The target is a defensin-like protein from Kalanchoe fedtschenkoi: MSYARKMCTLGIGVCGDNCNSLCKQQNPESEGYCNTDTQIPLCFCVYPCGPPDPPPTCRGGTGACDACGDPCCNERCARSYPGGTGACELVYSGVSGCYCYYPC

The starting design is a 74-residue minibinder: SSFYQNLSPEQIRAVAKKYRGNPKAFREMIKEVAKKNPELAQEVLIHYLIGTPLYKEDHKELIELLKEIDKMLS

Here is the predicted structure of the unmutated complex.
Amino acid sequence: MSYARKMCTLGIGVCGDNCNSLCKQQNPESEGYCNTDTQIPLCFCVYPCGPPDPPPTCRGGTGACDACGDPCCNERCARSYPGGTGACELVYSGVSGCYCYYPC
Amino acid sequence: SSFYQNLSPEQIRAVAKKYRGNPKAFREMIKEVAKKNPELAQEVLIHYLIGTPLYKEDHKELIELLKEIDKMLS
Repeated sequence: MSYARKMCTLGIGVCGDNCNSLCKQQNPESEGYCNTDTQIPLCFCVYPCGPPDPPPTCRGGTGACDACGDPCCNERCARSYPGGTGACELVYSGVSGCYCYYPC
Repeated sequence: SSFYQNLSPEQIRAVAKKYRGNPKAFREMIKEVAKKNPELAQEVLIHYLIGTPLYKEDHKELIELLKEIDKMLS
């Protein structure tokens, strides 16, 4: 029998003494833990879940963002791809491109 | 963390929101950012981890990436 319920992890902030309590307050089925393997210790809540947010989609670039901004880029992506959405994403320090995500 | 190169905290949260549901693409984007600006990569990755539900496997991969970025910064 598969009990292999998918487990999800949600970060809720910097870790303090109350990490597990905060996790259970938000979701009684969750268990909290502090991840201290990283420079900034983070509190994560682990709980049984269904699939994550919508399934992976394809990604395509549509050029630089320049003055386009996120709403403009999103509109461009919707015109370029059926069901497409997008926004300006950091490519390199101070440089953003318009990247689209669409069902494929 | 003050070196967002024309990105506001709202813009950083927007990047995290755009990659909701596609953590593998997010991971690849952060790897590219970290090559040139590991401080920015760290900040964006932490904002993604806070508030984005992830399957355990994807979470583990992103934590490993965060540890590598920490080494670049130390």

All structures and binding outcomes here are predicted, not measured.

The binder lays the end of helix 3, the following loop and the start of helix 4 along a target strand. Its Leu49 and Gly51 form backbone hydrogen bonds with target Gly11, its Leu54 with Thr9, and its Lys56 with Met7. Binder Leu49, His59 and Ile63 gather around target Phe44. Binder Gln42, Ile46, Leu66, Lys67 and Asp70 meet the target loop spanning Asp37 to Ile40, and binder Arg20 forms a salt bridge with target Asp53.

Each candidate makes swaps in the working design, the best binder so far.

## Candidate 1: Asp70Leu

Binding is modelled for Asp70Leu, and the swap hurts it. In helix 4, Asp70 rests against target Gln39 and hydrogen-bonds to its backbone. Leucine's side chain cannot make that bond, a plausible cause, though the variant has no reliable pose to inspect.

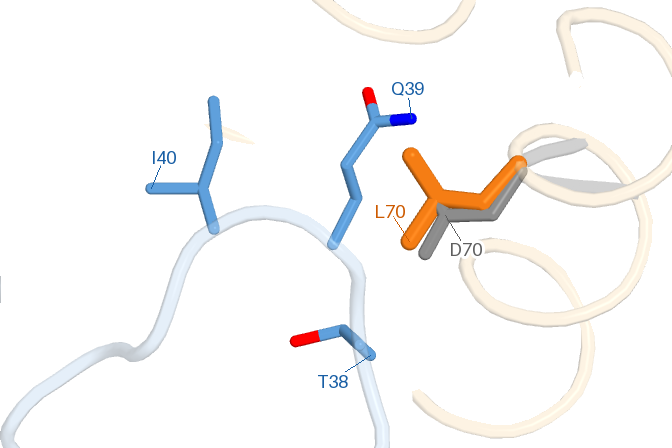
Asp70Leu is overlaid on the earlier pose near target Thr38, Gln39 and Ile40, with the old side chain gray, the new one orange and target residues blue. Here and below, any dashes link polar atoms that lie close in one sampled model; the discussion ignores those that don't recur across predictions.

## Candidate 2: Tyr55Asp

Per the prediction, Tyr55Asp appears to boost binding. The loop tyrosine lies against target Lys6, Cys8, Cys49, Pro51 and Pro52, whereas aspartate only grazes Lys6 and Met7. Binder Lys56 also loses its backbone bond to Met7. Attraction to the positive Lys6 may help, but the contacts do not explain the gain. The swap joins the working design.

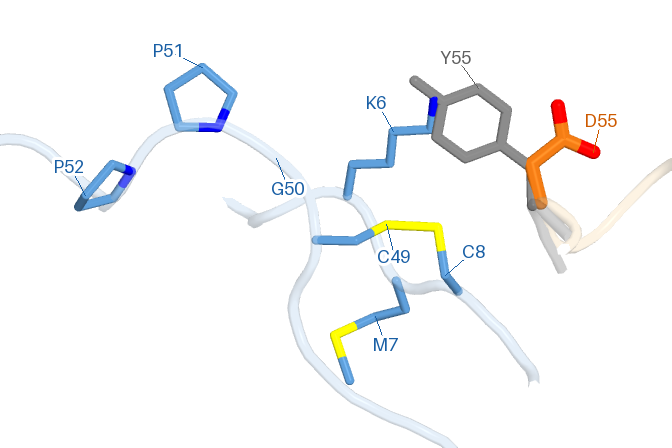
Tyr55Asp is shown with target Lys6, Met7, Cys8 and Cys49 through Pro52.

## Candidate 3: Leu54Phe + His59Phe

As far as predicted binding goes, Leu54Phe + His59Phe is detrimental. Loop position 54 keeps its backbone bond to target Thr9. In helix 4, Phe59 still meets target Thr9 and Phe44 but lacks the ring nitrogens to retain histidine's hydrogen bond to Tyr33. Binder Pro53 also comes away from target Leu10. Neither swap can be blamed alone.

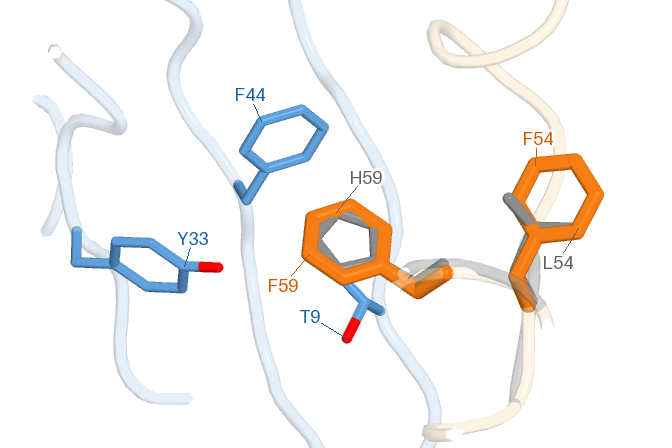
Leu54Phe + His59Phe is shown with target Thr9, Tyr33 and Phe44.

## Candidate 4: Gln42Asn + Pro53Lys

Once Gln42Asn + Pro53Lys is made, the modelled interaction is severely undermined. In the working design, Gln42 of helix 3 hydrogen-bonds to target Gln39, and loop residue Pro53 sits against target Leu10. Asparagine may fall short and lysine may loosen the loop, but without a dependable pose both ideas are conjecture.

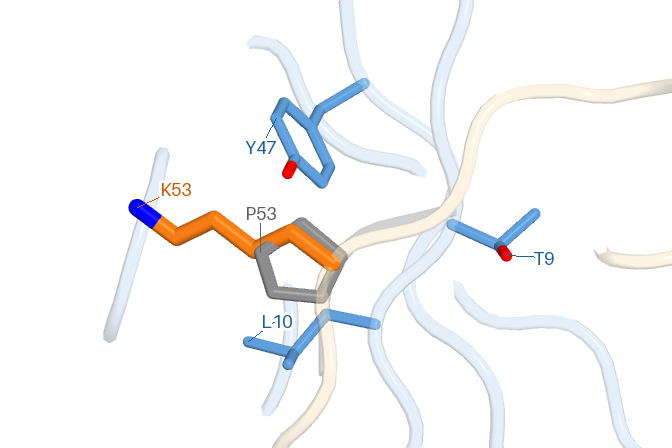
Pro53Lys appears beside target Thr9, Leu10 and Tyr47.

## Candidate 5: Pro53Trp

Binding is computed for Pro53Trp, which hurts it badly. The variant cannot be placed with confidence. A bulky indole may not fit where the compact proline meets target Leu10, or it may disturb the neighbouring backbone pairing.

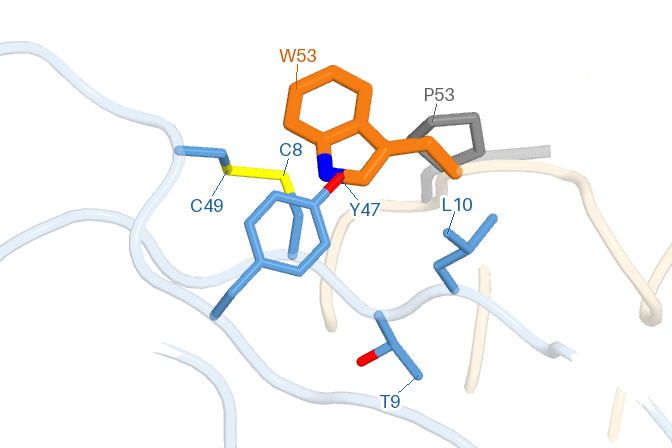
Pro53Trp is overlaid on the earlier pose near target Cys8, Leu10 and Tyr47.

## Candidate 6: Leu49Val + Asp70Val

Per the calculation, Leu49Val + Asp70Val appears to compromise binding severely. No trustworthy pose emerges. At position 49 in helix 3, valine may be too short to reach target Phe44 as leucine does, and at 70 it cannot reproduce aspartate's bond to the Gln39 backbone. Valine also suits helices poorly, so either swap could contribute.

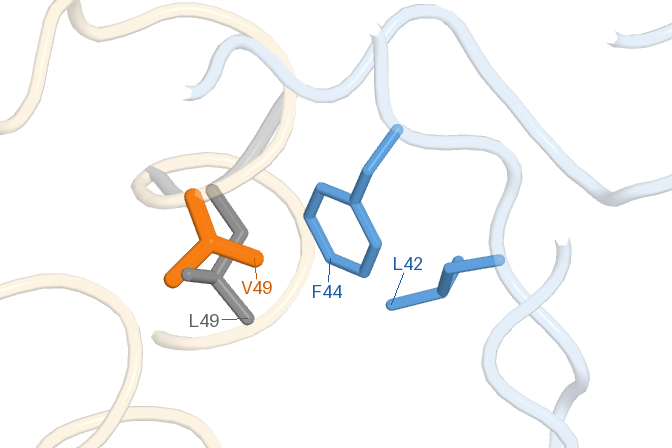
Leu49Val is overlaid on the earlier pose beside target Leu42 and Phe44.

## Candidate 7: Gly51Arg

For predicted binding to the target, Gly51Arg is detrimental. The loop glycine's backbone bond to target Gly11 disappears, and arginine merely brushes Leu10. Glycine can adopt backbone angles that other residues resist, and pairing with this strand may need that freedom.

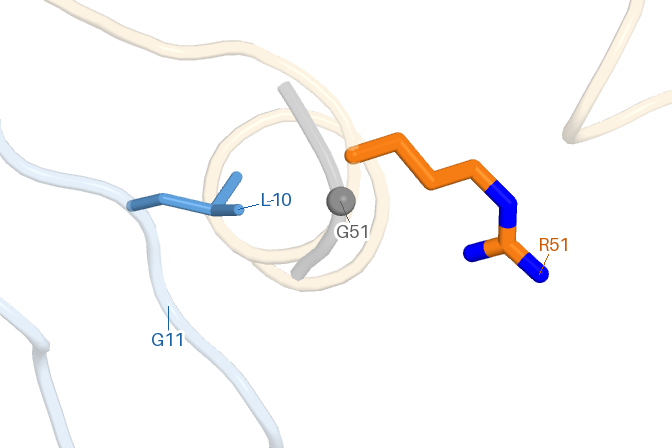
Gly51Arg is shown with target Leu10 and Gly11.

## Candidate 8: Asp70Thr

With Asp70Thr in place, the predicted interaction is greatly weakened. The binder's placement is uncertain. Threonine can form hydrogen bonds, but its short, neutral, branched side chain probably cannot engage the backbone of target Gln39 as a carboxylate does.

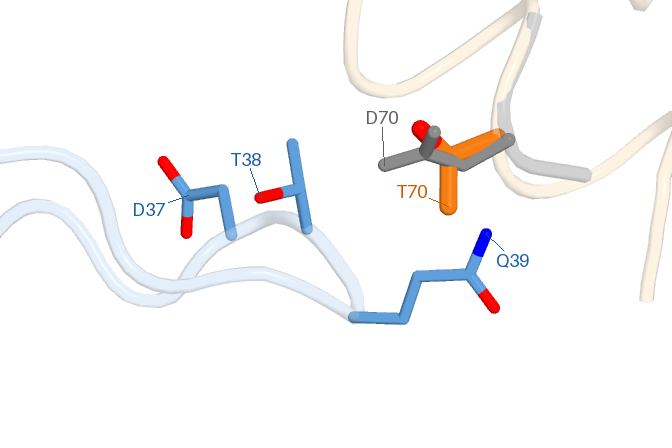
Asp70Thr appears beside target Asp37, Thr38 and Gln39.

## Candidate 9: Ile50Asp

Binding is evaluated for Ile50Asp, which is predicted to hurt it. The loop isoleucine covers target Gly11, Ile12 and Gly13, while aspartate keeps only Ile12. This uncharged stretch probably suits a nonpolar cover better than a carboxylate that prefers water.

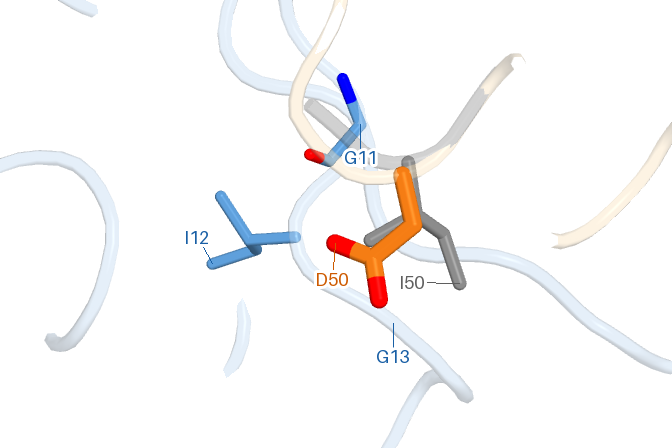
Ile50Asp is shown with target Gly11, Ile12 and Gly13.

## Candidate 10: Gln42Met + Leu54Tyr

Per the model, Gln42Met + Leu54Tyr appears to compromise binding heavily. Methionine lacks the amide that bonds to target Gln39, and tyrosine adds bulk where the binder's backbone pairs with Thr9. The pose is unreliable, and the two effects cannot be separated.

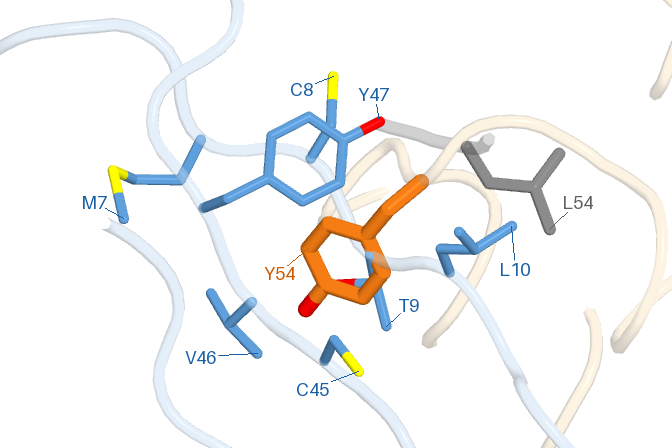
Leu54Tyr is overlaid on the earlier pose near target Met7, Thr9, Val46 and Tyr47.

## Candidate 11: Lys56Ile

As far as computed binding goes, Lys56Ile is beneficial. At the start of helix 4, lysine hardly reaches target Met7, while isoleucine settles against it, likely a better match for that nonpolar side chain. Binder His59 also shifts its hydrogen bond from target Tyr33 to Thr9. The working design now carries Tyr55Asp + Lys56Ile.

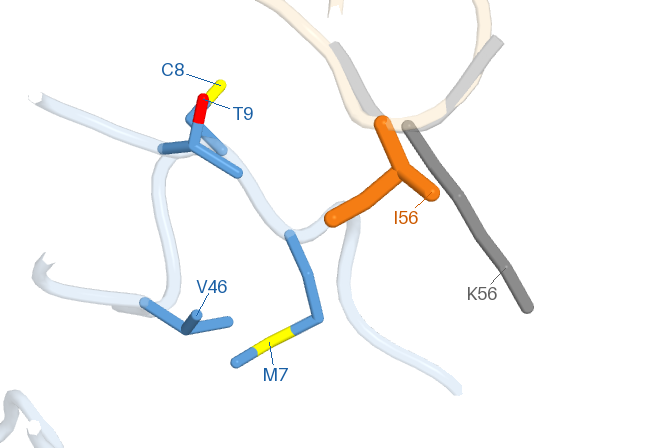
Lys56Ile appears with target Met7, Cys8, Thr9 and Val46.

## Candidate 12: Pro53Glu + Asp55Tyr

Once Pro53Glu + Asp55Tyr is made, the predicted interaction is strengthened. Glu53 trades proline's contact with target Leu10 for Cys8 and Tyr47, and hydrogen-bonds to Tyr47. The restored Tyr55 rests on target Lys6, Cys8 and Cys49, replacing aspartate's glancing contacts. Binder Ile56 gains target Thr9, while binder Ile50 loses Ile12.

Both swaps are kept. Since removing tyrosine helps in candidate 2, either its value depends on its neighbours or glutamate outweighs its cost.

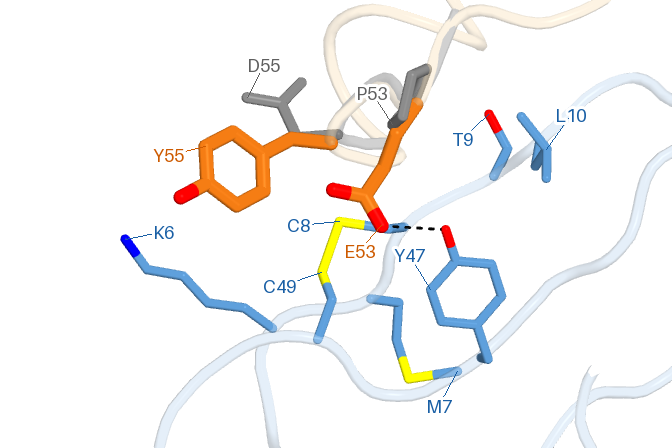
Pro53Glu + Asp55Tyr is shown with target Lys6, Cys8, Leu10, Tyr47 and Cys49.

## Candidate 13: Ile56Leu

Binding is modelled for Ile56Leu, and it suffers. Leucine retains both the backbone bond and the packing with target Met7 but loses Thr9. Isoleucine branches closer to the backbone, which may let it touch both strand residues at once.

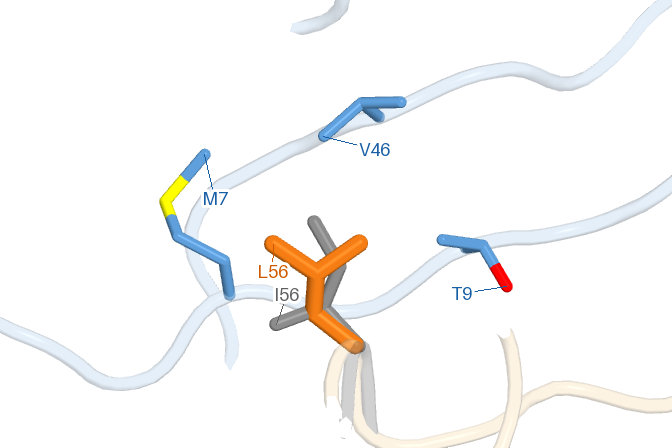
Ile56Leu appears beside target Met7, Thr9 and Val46.

## Candidate 14: Leu49Trp + Asp70Ala

Per the prediction, Leu49Trp + Asp70Ala appears to compromise binding sharply. Tryptophan contacts target Leu42 and Phe44 but gives up the backbone bond to Gly11. Alanine makes no lasting contact with the target. Binder Gln42 loses its bond to target Gln39, and binder Ile63 leaves Phe44. Crowding at 49 and a missing anchor at 70 may both matter.

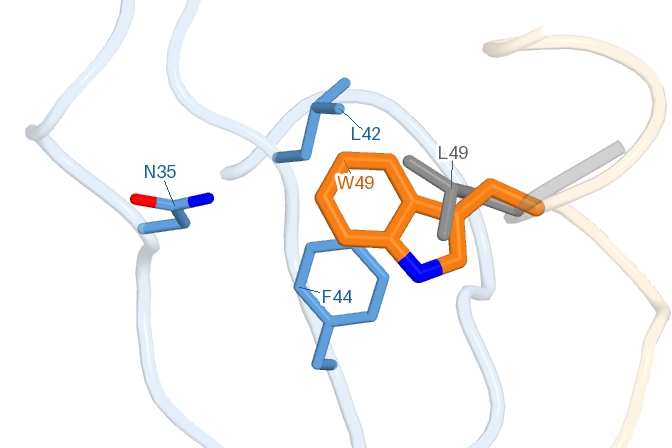
Leu49Trp is shown with target Asn35, Leu42 and Phe44.

## Candidate 15: Ile63Leu + Asp70Gly

In terms of expected binding, Ile63Leu + Asp70Gly is detrimental. Leu63 in helix 4 keeps target Phe44 and adds Asn35, but Gly70 has no stable partner. Binder Gln42 and Ile46 let go of target Gln39 and Ile40, respectively. The looser hold on that loop may outweigh anything leucine adds, though neither swap is tested alone.

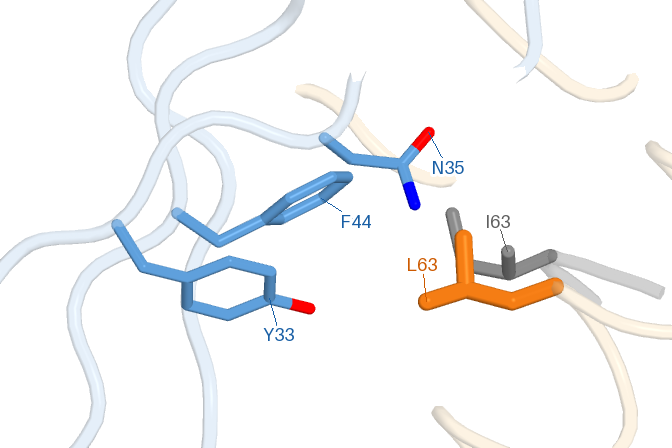
Ile63Leu appears with target Tyr33, Asn35 and Phe44.

## Candidate 16: His59Thr

Binding is computed for His59Thr, which helps it. Like histidine, threonine hydrogen-bonds to target Thr9 and lies against Thr9 and Phe44, while binder Ile46 loses target Leu42. The smaller polar residue may fit more easily, but the contacts show no clear reason for the gain. The swap is carried forward.

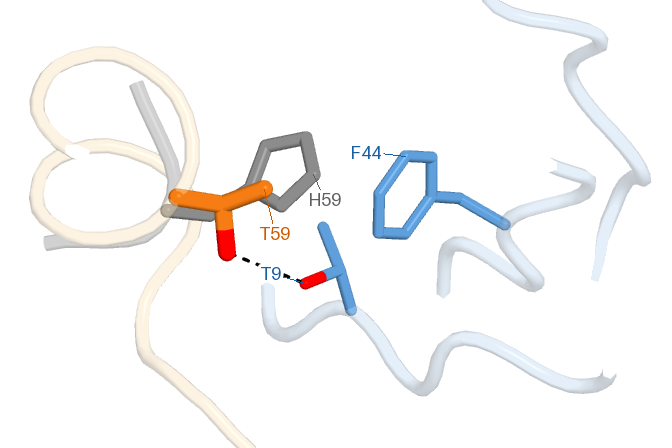
His59Thr is shown with target Thr9 and Phe44.

## Candidate 17: Leu54Ile

As far as predicted binding goes, Leu54Ile is neutral. Both residues pair with target Thr9 through the backbone, which probably makes a modest change in side-chain shape unimportant. The working design keeps leucine.

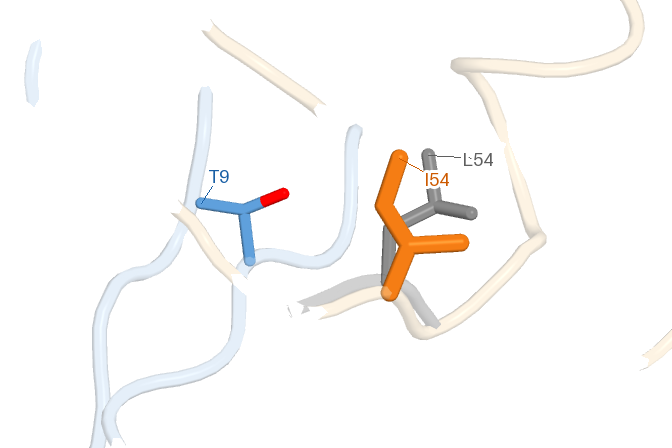
Leu54Ile appears beside target Thr9.

## Candidate 18: Asp70Asn

Once Asp70Asn is made, the modelled interaction is strongly undermined. Asparagine bonds to the backbone of target Asp37 instead of Gln39. Binder Gln42 loses its bond to Gln39, and binder Ile46 leaves target Ile40. The side chain's size hardly changes, so the likely cause is replacing a charged acceptor with a neutral amide that can also donate hydrogen bonds.

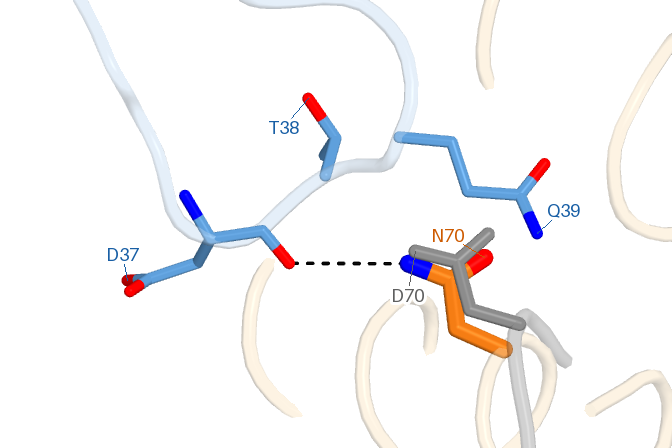
Asp70Asn is shown with target Asp37, Thr38 and Gln39.

## The final design

The best design is candidate 16, which carries Pro53Glu + Lys56Ile + His59Thr, with position 55 back to tyrosine. It is predicted to bind far better than the start, and its interface is modelled with confidence.

Its sequence is: SSFYQNLSPEQIRAVAKKYRGNPKAFREMIKEVAKKNPELAQEVLIHYLIGTELYIEDTKELIELLKEIDKMLS

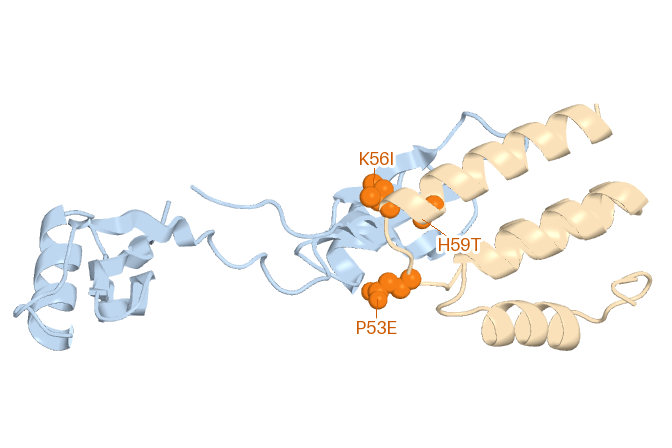
The final complex shows the target in pale blue and the binder in pale orange, with Pro53Glu, Lys56Ile and His59Thr as orange spheres.

## What this target wants

The predictions favor a binder that pairs its backbone with the target strand, through positions 49 and 51 to Gly11, 54 to Thr9 and 56 to Met7. Along this segment they prefer nonpolar Ile50, flexible Gly51, and leucine or isoleucine at 54. At 56, isoleucine spans target Met7 and Thr9 and outperforms lysine and leucine. Binder Glu53 and Tyr55 are favored as a pair, offering a hydrogen bond to target Tyr47 and an aromatic ring against Lys6, Cys8 and Cys49.

Around target Phe44, the favored binder residues are aliphatic Leu49 and Ile63 with small, polar Thr59. At the target loop, binder Asp70 and Gln42 hydrogen-bond to Gln39 while Ile46 covers Ile40.

The predictions argue most consistently against replacing Asp70: leucine, threonine and even asparagine each do worse as single swaps. They also disfavor tryptophan at 53, arginine at 51 and aspartate at 50. Changes at 42 or 49, lysine at 53 and aromatic swaps at 54 or 59 lose only in pairs, so the case for avoiding each is less certain.